Nanobody mutations at the surface of a SufE family protein

An arginine on one helix of the target, a SufE family protein from Sphingomonadales, offers a binder both a positive charge to pair with and a long aliphatic stem to lean against. The binder here is a 120-residue nanobody (VHH). Nothing was measured in a laboratory: the structures and all effects on binding are computed predictions.

Target sequence: MPLLFSDLADEWDAALDSDDRYRALIEFGRRLPPMDPALKTSATKVPGCSADVWVYPLEDNGLLRFQADSNADITRGVVAAIVSLVDGQTPAAILSTPIEAQLEALGLKRHLSANRTQGVPNMIARVREAAQRLAA

Starting nanobody sequence: QVQLQESGGGLVQPGGSLRLSCAASGSISSFEELGWYRQDPGKGRELVALILGDGLTIYAGSVKGRFTISRDNAKNTVYLEMSSLKPEDTAVYYCNALTDGGGESDNNFWGQGTQVTVSS

Here is the predicted structure of the unmutated complex.
């Protein structure tokens, strides 16, 4: 099943309270494909996150694919949300994607603690850097 | 460094109740997340309940309304009160704790598990 940001947004917008929002995020993160443990290295680890987060970009016929994981369920949901916006896209499409605005429209930072969201800029940077590198 | 030990599992009839306890070897007052997971043989661990540092609780949809997670910081213990138990709740239940590691050594700790069996 492809990981669609709209599925998270639908569940998140339907949530009645914080419990429902956290649960929607956790369930969304469970949909991430398993990441090969060999790819969970210091090179793929995203800095500045309170939990461990890994993101690995892979080029596939001019498109970028992303493997990602986290050792915390809430944080896995956060990185899944970001990956869902950019996975399987051309570098130009990724670079023109308003990732921060999409997360802000959802209200992610408003409803999650700073500890859960402090690494978001570095997660976004990781996917944009991969797109910039492939576009060059 | 933190050791977690679950207790309170056992055999119970459908509709019954159990209380699981998870004793920590040190203070739990500063932990970011404390939780209960469960696992059938050959499957991945499934979230049952979380309690966050600010006291917010989160439940799997299948257990919401039947299970209650709580913590007693003075006793360094996390509890799972289970009621209206169903055969589908049969699993090994694991206690989990996540500290704020900030990229340092291991910050995600697991207990050894306690078996819950719901059978008529």

Numbering is sequential along each chain and follows no antibody scheme. The arginine is target R116, which initially forms salt bridges with E32 and E33 in the binder's CDR1. CDR2 gathers around target Y22, CDR3 reaches the target loops bearing S50 and N71, and the framework also takes part. Each round mutates the parent sequence, meaning the best design so far.

1. What does T57→N/G101→E do to the starting nanobody? The predicted effect is strongly negative, and the pair is dropped. Binder position 57 in CDR2 grazes target D19 before and after, while position 101 in CDR3 loses its faint contact with target S50. Elsewhere, binder I58 settles against target D19, and binder E33 stops resting on target R116. These small shifts do not show which mutation is responsible.

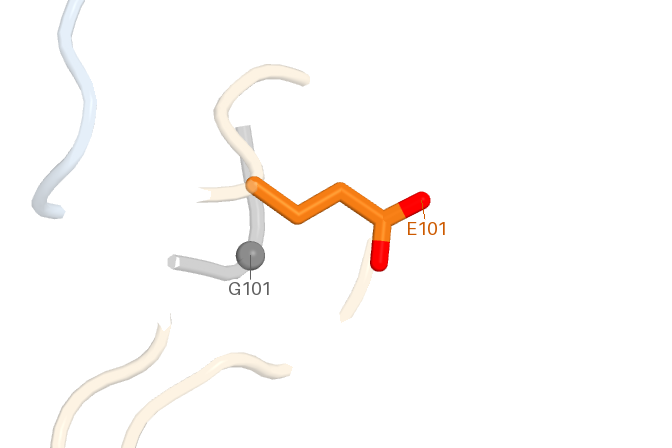
Binder G101→E, with the old residue in gray and the new in orange; target residues, blue in the close-ups, are too distant to be drawn here. Here and below, any dashes link polar atoms that lie close in one sampled model; the discussion ignores those that don't recur across predictions.

2. How does T57→N fare alone? Its predicted effect is also strongly negative, so the parent sequence stays. Asparagine skims target D19 just as threonine did, leaving the result unexplained by contacts. Threonine's branched side chain may support the local strand. This mutation could account for round 1, though that does not show G101→E to be harmless.

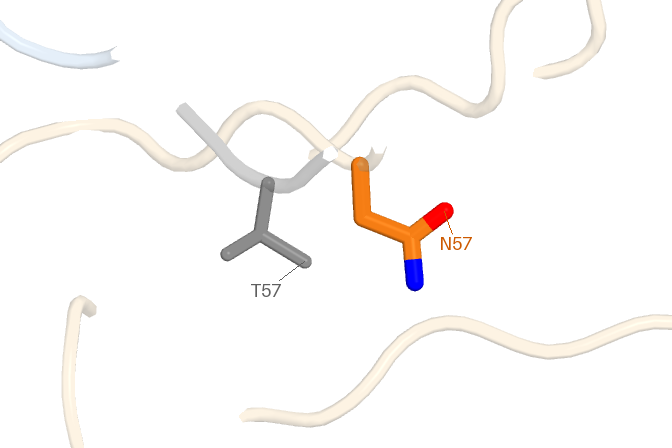
Binder T57→N, with no target residue near enough to be drawn.

3. What follows from L50→Y/G103→L? A large negative effect is predicted, and neither is kept. In the parent sequence, L50 in CDR2 lightly touches target I26 and I74, and G103 in CDR3 just reaches target K45. The variant cannot be placed reliably on the target. Both mutations add bulk, so crowding is possible, but there are no dependable new contacts to confirm it.

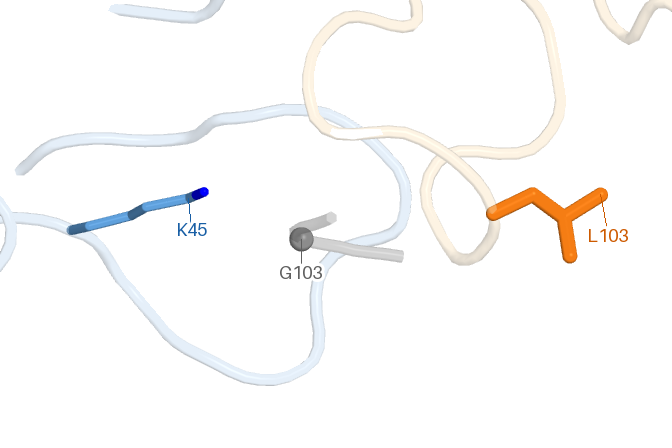
Binder G103→L beside target K45, with the variant laid onto the earlier design's pose.

4. How does I58→Y/L98→T compare with the parent sequence? The predicted effect is sharply negative, and the pair is discarded. Binder I58 had rested against target Y22, while binder L98 had brushed target A72. The variant's binding position is uncertain. Tyrosine may be too large or threonine too small and polar, but this round cannot separate them.

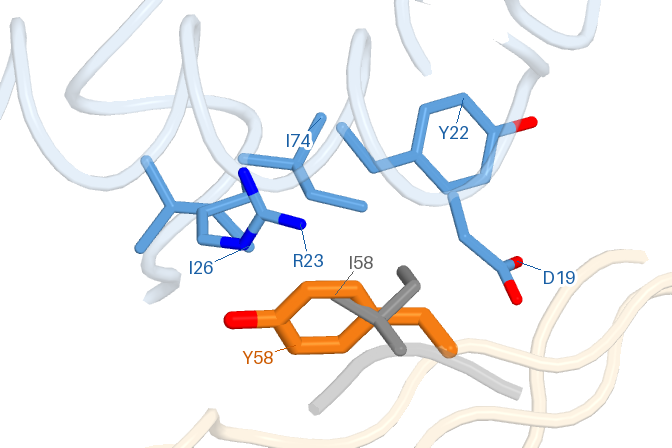
Binder I58→Y with target D19, Y22, R23, I26 and I74.

5. What happens when CDR3 takes L98→F/D100→N/G101→L/G103→A? The prediction is strongly negative, leaving the parent sequence unchanged. All four positions had only marginal contacts. Now F98 lies against target S50, A51 and A72, and N100 hydrogen-bonds to target N115, while L101 and A103 have no lasting partners. Meanwhile, target R116 loses its salt bridge with binder E32 and its packing with binder E33. The new contacts may not repay those losses, or replacing glycines may strain the loop.

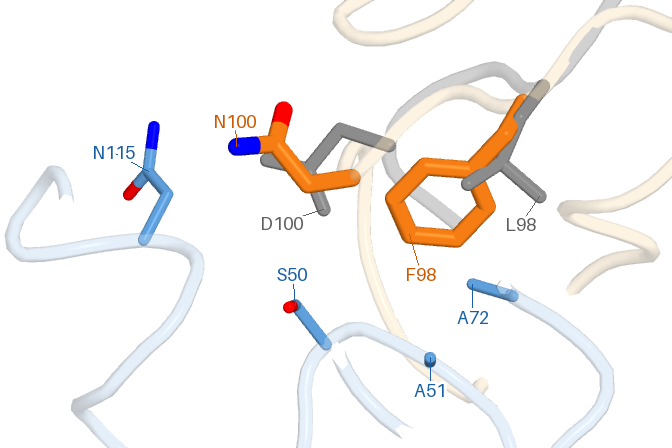
Binder L98→F/D100→N with target S50, A51, A72 and N115.

6. What does D54→E in CDR2 do? The predicted effect is positive, and this variant becomes the parent sequence. Aspartate had no stable target contact, whereas glutamate forms a salt bridge with target R116, probably because its extra methylene brings the charge within reach. Binder L52 also comes to rest against that arginine. Binder E32 and E33 lose the same contacts as in round 5, so those losses can be tolerated, at least when CDR2 engages the arginine.

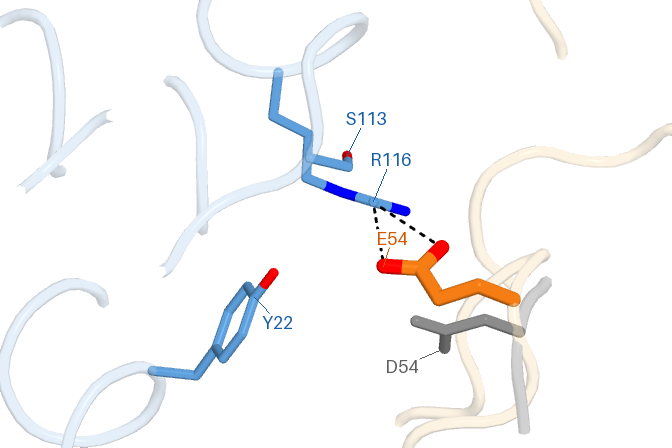
Binder D54→E with target Y22, S113 and R116.

7. Where does E33→W/L52→Q/L56→F/L98→T lead? It has a strongly negative predicted effect and is set aside. Previously, binder E33 paired with target R116, L52 nestled against target Y22, I74 and R116, L56 met target S18 and Y22, and L98 met target A72. No trustworthy arrangement emerges for the variant. Removing a charge while making hydrophobic contacts polar could be costly, though no single mutation can be blamed.

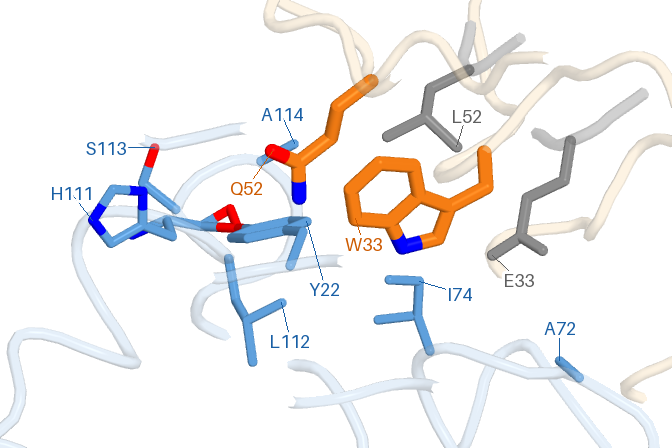
Binder E33→W/L52→Q with target residues including Y22, A72, I74 and S113.

8. What comes of E32→N/T57→N/N107→L/N108→M? The effect is predicted to be heavily negative, and the parent sequence stands. Binder E32 had hydrogen-bonded to target N115 and R116, N107 to target S50 and N71, and N108 to the backbone of target N71. The new complex is too uncertain to read. Leucine and methionine cannot replace asparagine's side-chain hydrogen bonds, but T57→N, already unfavorable alone, could explain the result.

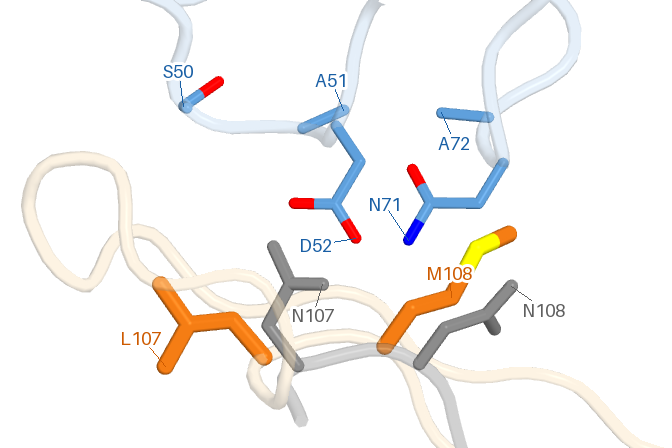
Binder N107→L/N108→M with target S50, A51, D52, N71 and A72.

9. How does the design respond to L34→M/G53→S/G101→D/G103→S? The predicted effect is positive, and all four are carried forward. Binder position 34 still has no lasting target contact, 53 still grazes target R116, and 101 and 103 give up a faint touch on target S50 and a backbone hydrogen bond to target K45, respectively. The benefit seems indirect, perhaps through loop shape. Binder N107 gains a hydrogen bond to target D52, and binder E32 trades its bond to target N115 for one to target S50 while replacing binder E33 in a salt bridge with target R116.

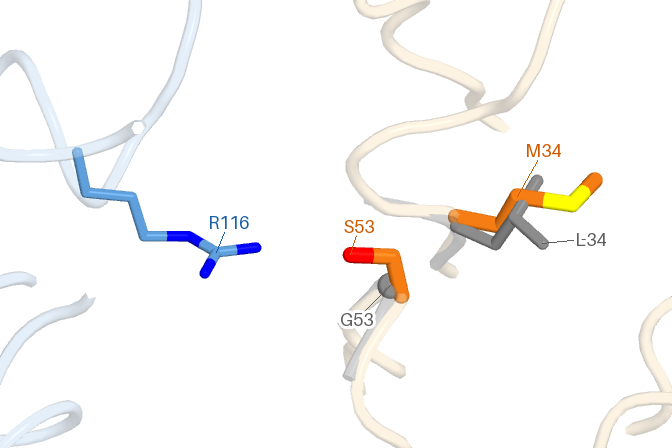
Binder L34→M/G53→S with target R116.

10. What is the result of E54→D/D101→S? The predicted effect is negative, so E54 and D101 stay. Unlike D101, binder S101 engages the target, hydrogen-bonding to the backbone of C49 and S50 and touching A51. However, target R116 loses binder positions 54 and 52 as partners, although it regains E33, and binder N107 loses target D52. Together with round 6, this suggests that glutamate's reach matters more than the added loop contacts.

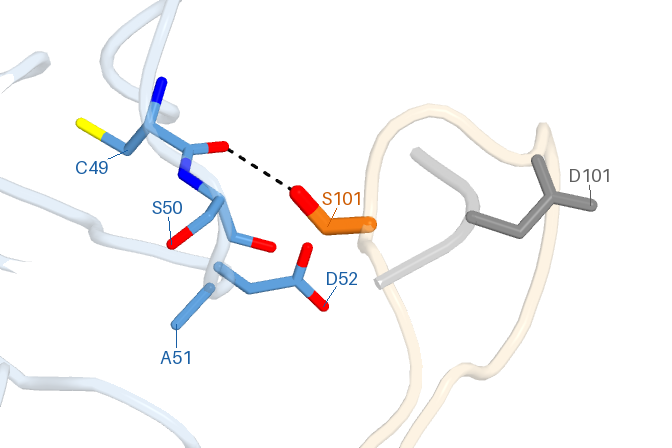
Binder D101→S with target C49, S50, A51 and D52, with the old binder laid onto the new pose.

11. What does Y59→W change? It has a negative predicted effect, and tyrosine is retained. Either residue at this CDR2 position makes backbone hydrogen bonds to target D19 and R23, so the larger ring adds no partner. Binder L98 gains contact with target A51, and nothing in these contacts explains the decline.

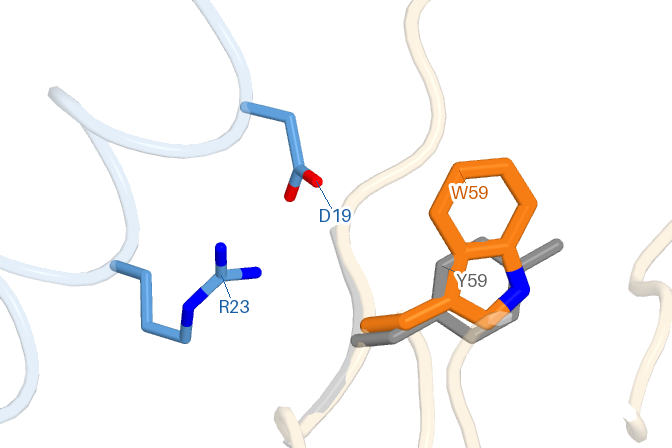
Binder Y59→W with target D19 and R23.

12. How does CDR2 take L52→W/I58→H? The predicted effect is strongly negative, and both are discarded. Binder L52 and I58 had both pressed against target Y22, with L52 also reaching target I74 and R116. The variant finds no reliable placement. Rigid rings may fit this patch less well than aliphatic side chains do, though neither mutation is tested alone.

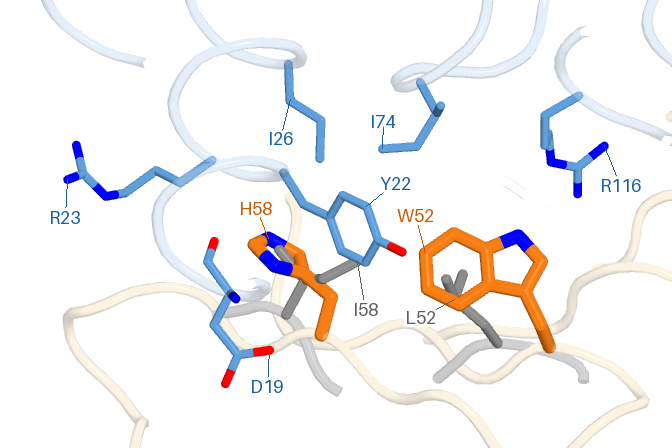
Binder L52→W/I58→H with target D19, Y22, R23, I26, I74 and R116.

13. What about N107→S in CDR3? A negative effect is predicted, so asparagine remains. Binder N107 hydrogen-bonds to the backbone of target S50 and to target D52 and N71, whereas serine only skims these residues and target A51. Serine is probably too short to stand in for an amide that both donates and accepts hydrogen bonds. New packing by binder E32 and L98 does not make up the difference.

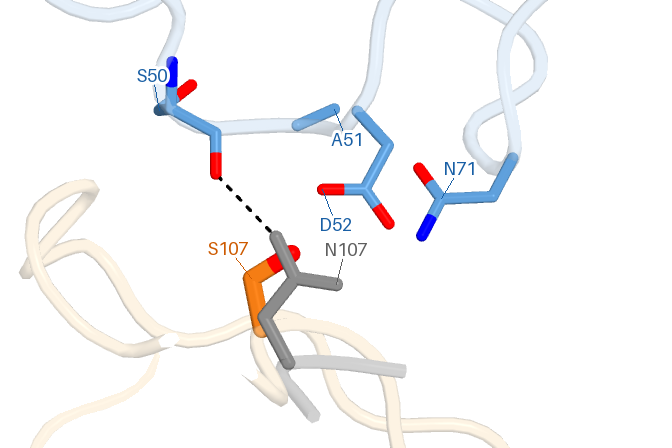
Binder N107→S with target S50, A51, D52 and N71.

14. How does G102→P/N108→V turn out? Its predicted effect is positive, and both enter the parent sequence. Binder V108 stays against target N71 but lacks asparagine's hydrogen bond to that backbone, while position 102 has no persistent contact either way. Binder E33 recovers its salt bridge with target R116, and binder L98 settles on target A51. Proline and valine may stiffen CDR3 in a suitable shape, but their separate contributions are unknown.

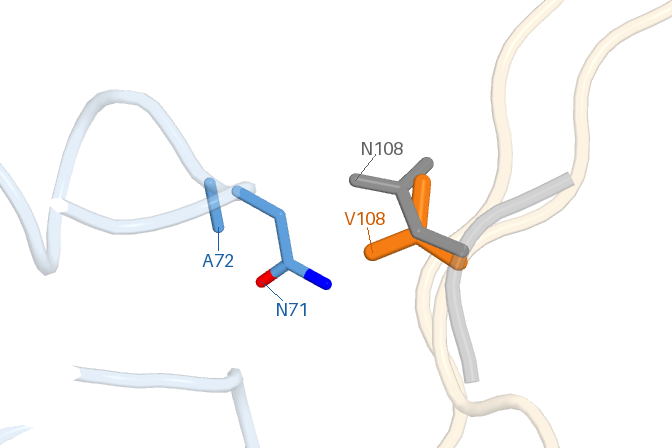
Binder N108→V with target N71 and A72.

15. What does E32→L/L52→M bring? The predicted effect is negative, and the pair is not kept. In this parent sequence, binder E32 again hydrogen-bonds to target N115. Leucine merely rests against it, though the backbone hydrogen bond to target R116 survives. Binder M52 keeps leucine's contacts with target Y22, I74 and R116. The lost polar bond is a plausible cause, but methionine's flexibility may also count.

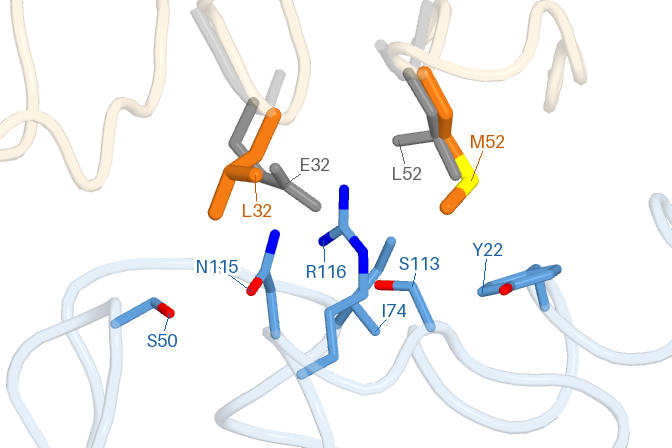
Binder E32→L/L52→M with target Y22, S50, I74, S113, N115 and R116.

16. How does L50→T fare? The prediction is negative, and leucine stays. In the parent sequence, binder L50 sits against target I74, whereas threonine holds no stable target contact. The shorter, more polar side chain probably leaves this hydrophobic spot poorly covered.

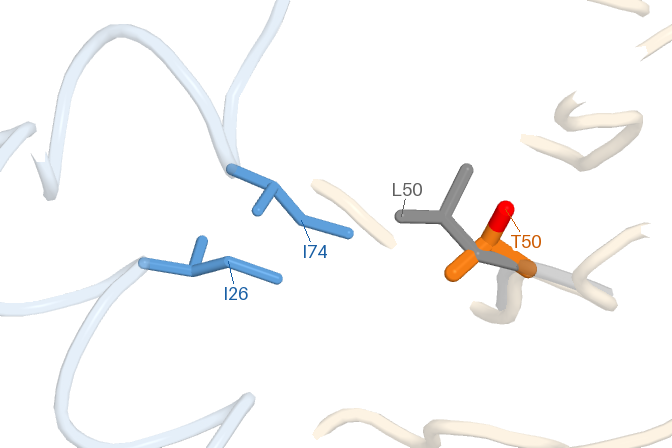
Binder L50→T with target I26 and I74.

The best design is the one from round 14, carrying L34→M/G53→S/D54→E/G101→D/G102→P/G103→S/N108→V. Relative to the start, the combined predicted effect is strongly positive, and the interface is modelled with confidence.

Final nanobody sequence: QVQLQESGGGLVQPGGSLRLSCAASGSISSFEEMGWYRQDPGKGRELVALILSEGLTIYAGSVKGRFTISRDNAKNTVYLEMSSLKPEDTAVYYCNALTDDPSESDNVFWGQGTQVTVSS

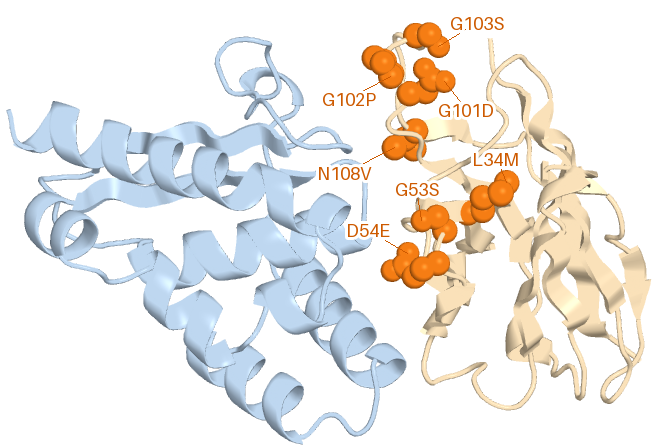
The whole final complex, with the target in pale blue, the binder in pale orange and the side chains that differ from the start as orange spheres.

The predictions favor a binder that meets target R116 with acidic side chains at positions 33 and 54, with glutamate rather than aspartate at 54. They favor aliphatic side chains on the target patch around Y22 and I74, supplied by binder L50, L52, L56 and I58. Polar groups need sufficient reach: binder N107 for target S50, D52 and N71, and probably binder E32 for target N115. Binder L98 and V108 add nonpolar contact with target A51 and N71. In the framework, Y37 meets target D73, L47 meets target I26, and K64 pairs with target D19 and D20, although no round tests these positions.

The predictions disfavor shortening binder positions 50 or 107, as well as T57→N and Y59→W. Rings at 50, 52 or 58 also look risky, though they appear only alongside other mutations. Extra CDR3 contacts are not favored in the variants that give up contacts with target R116.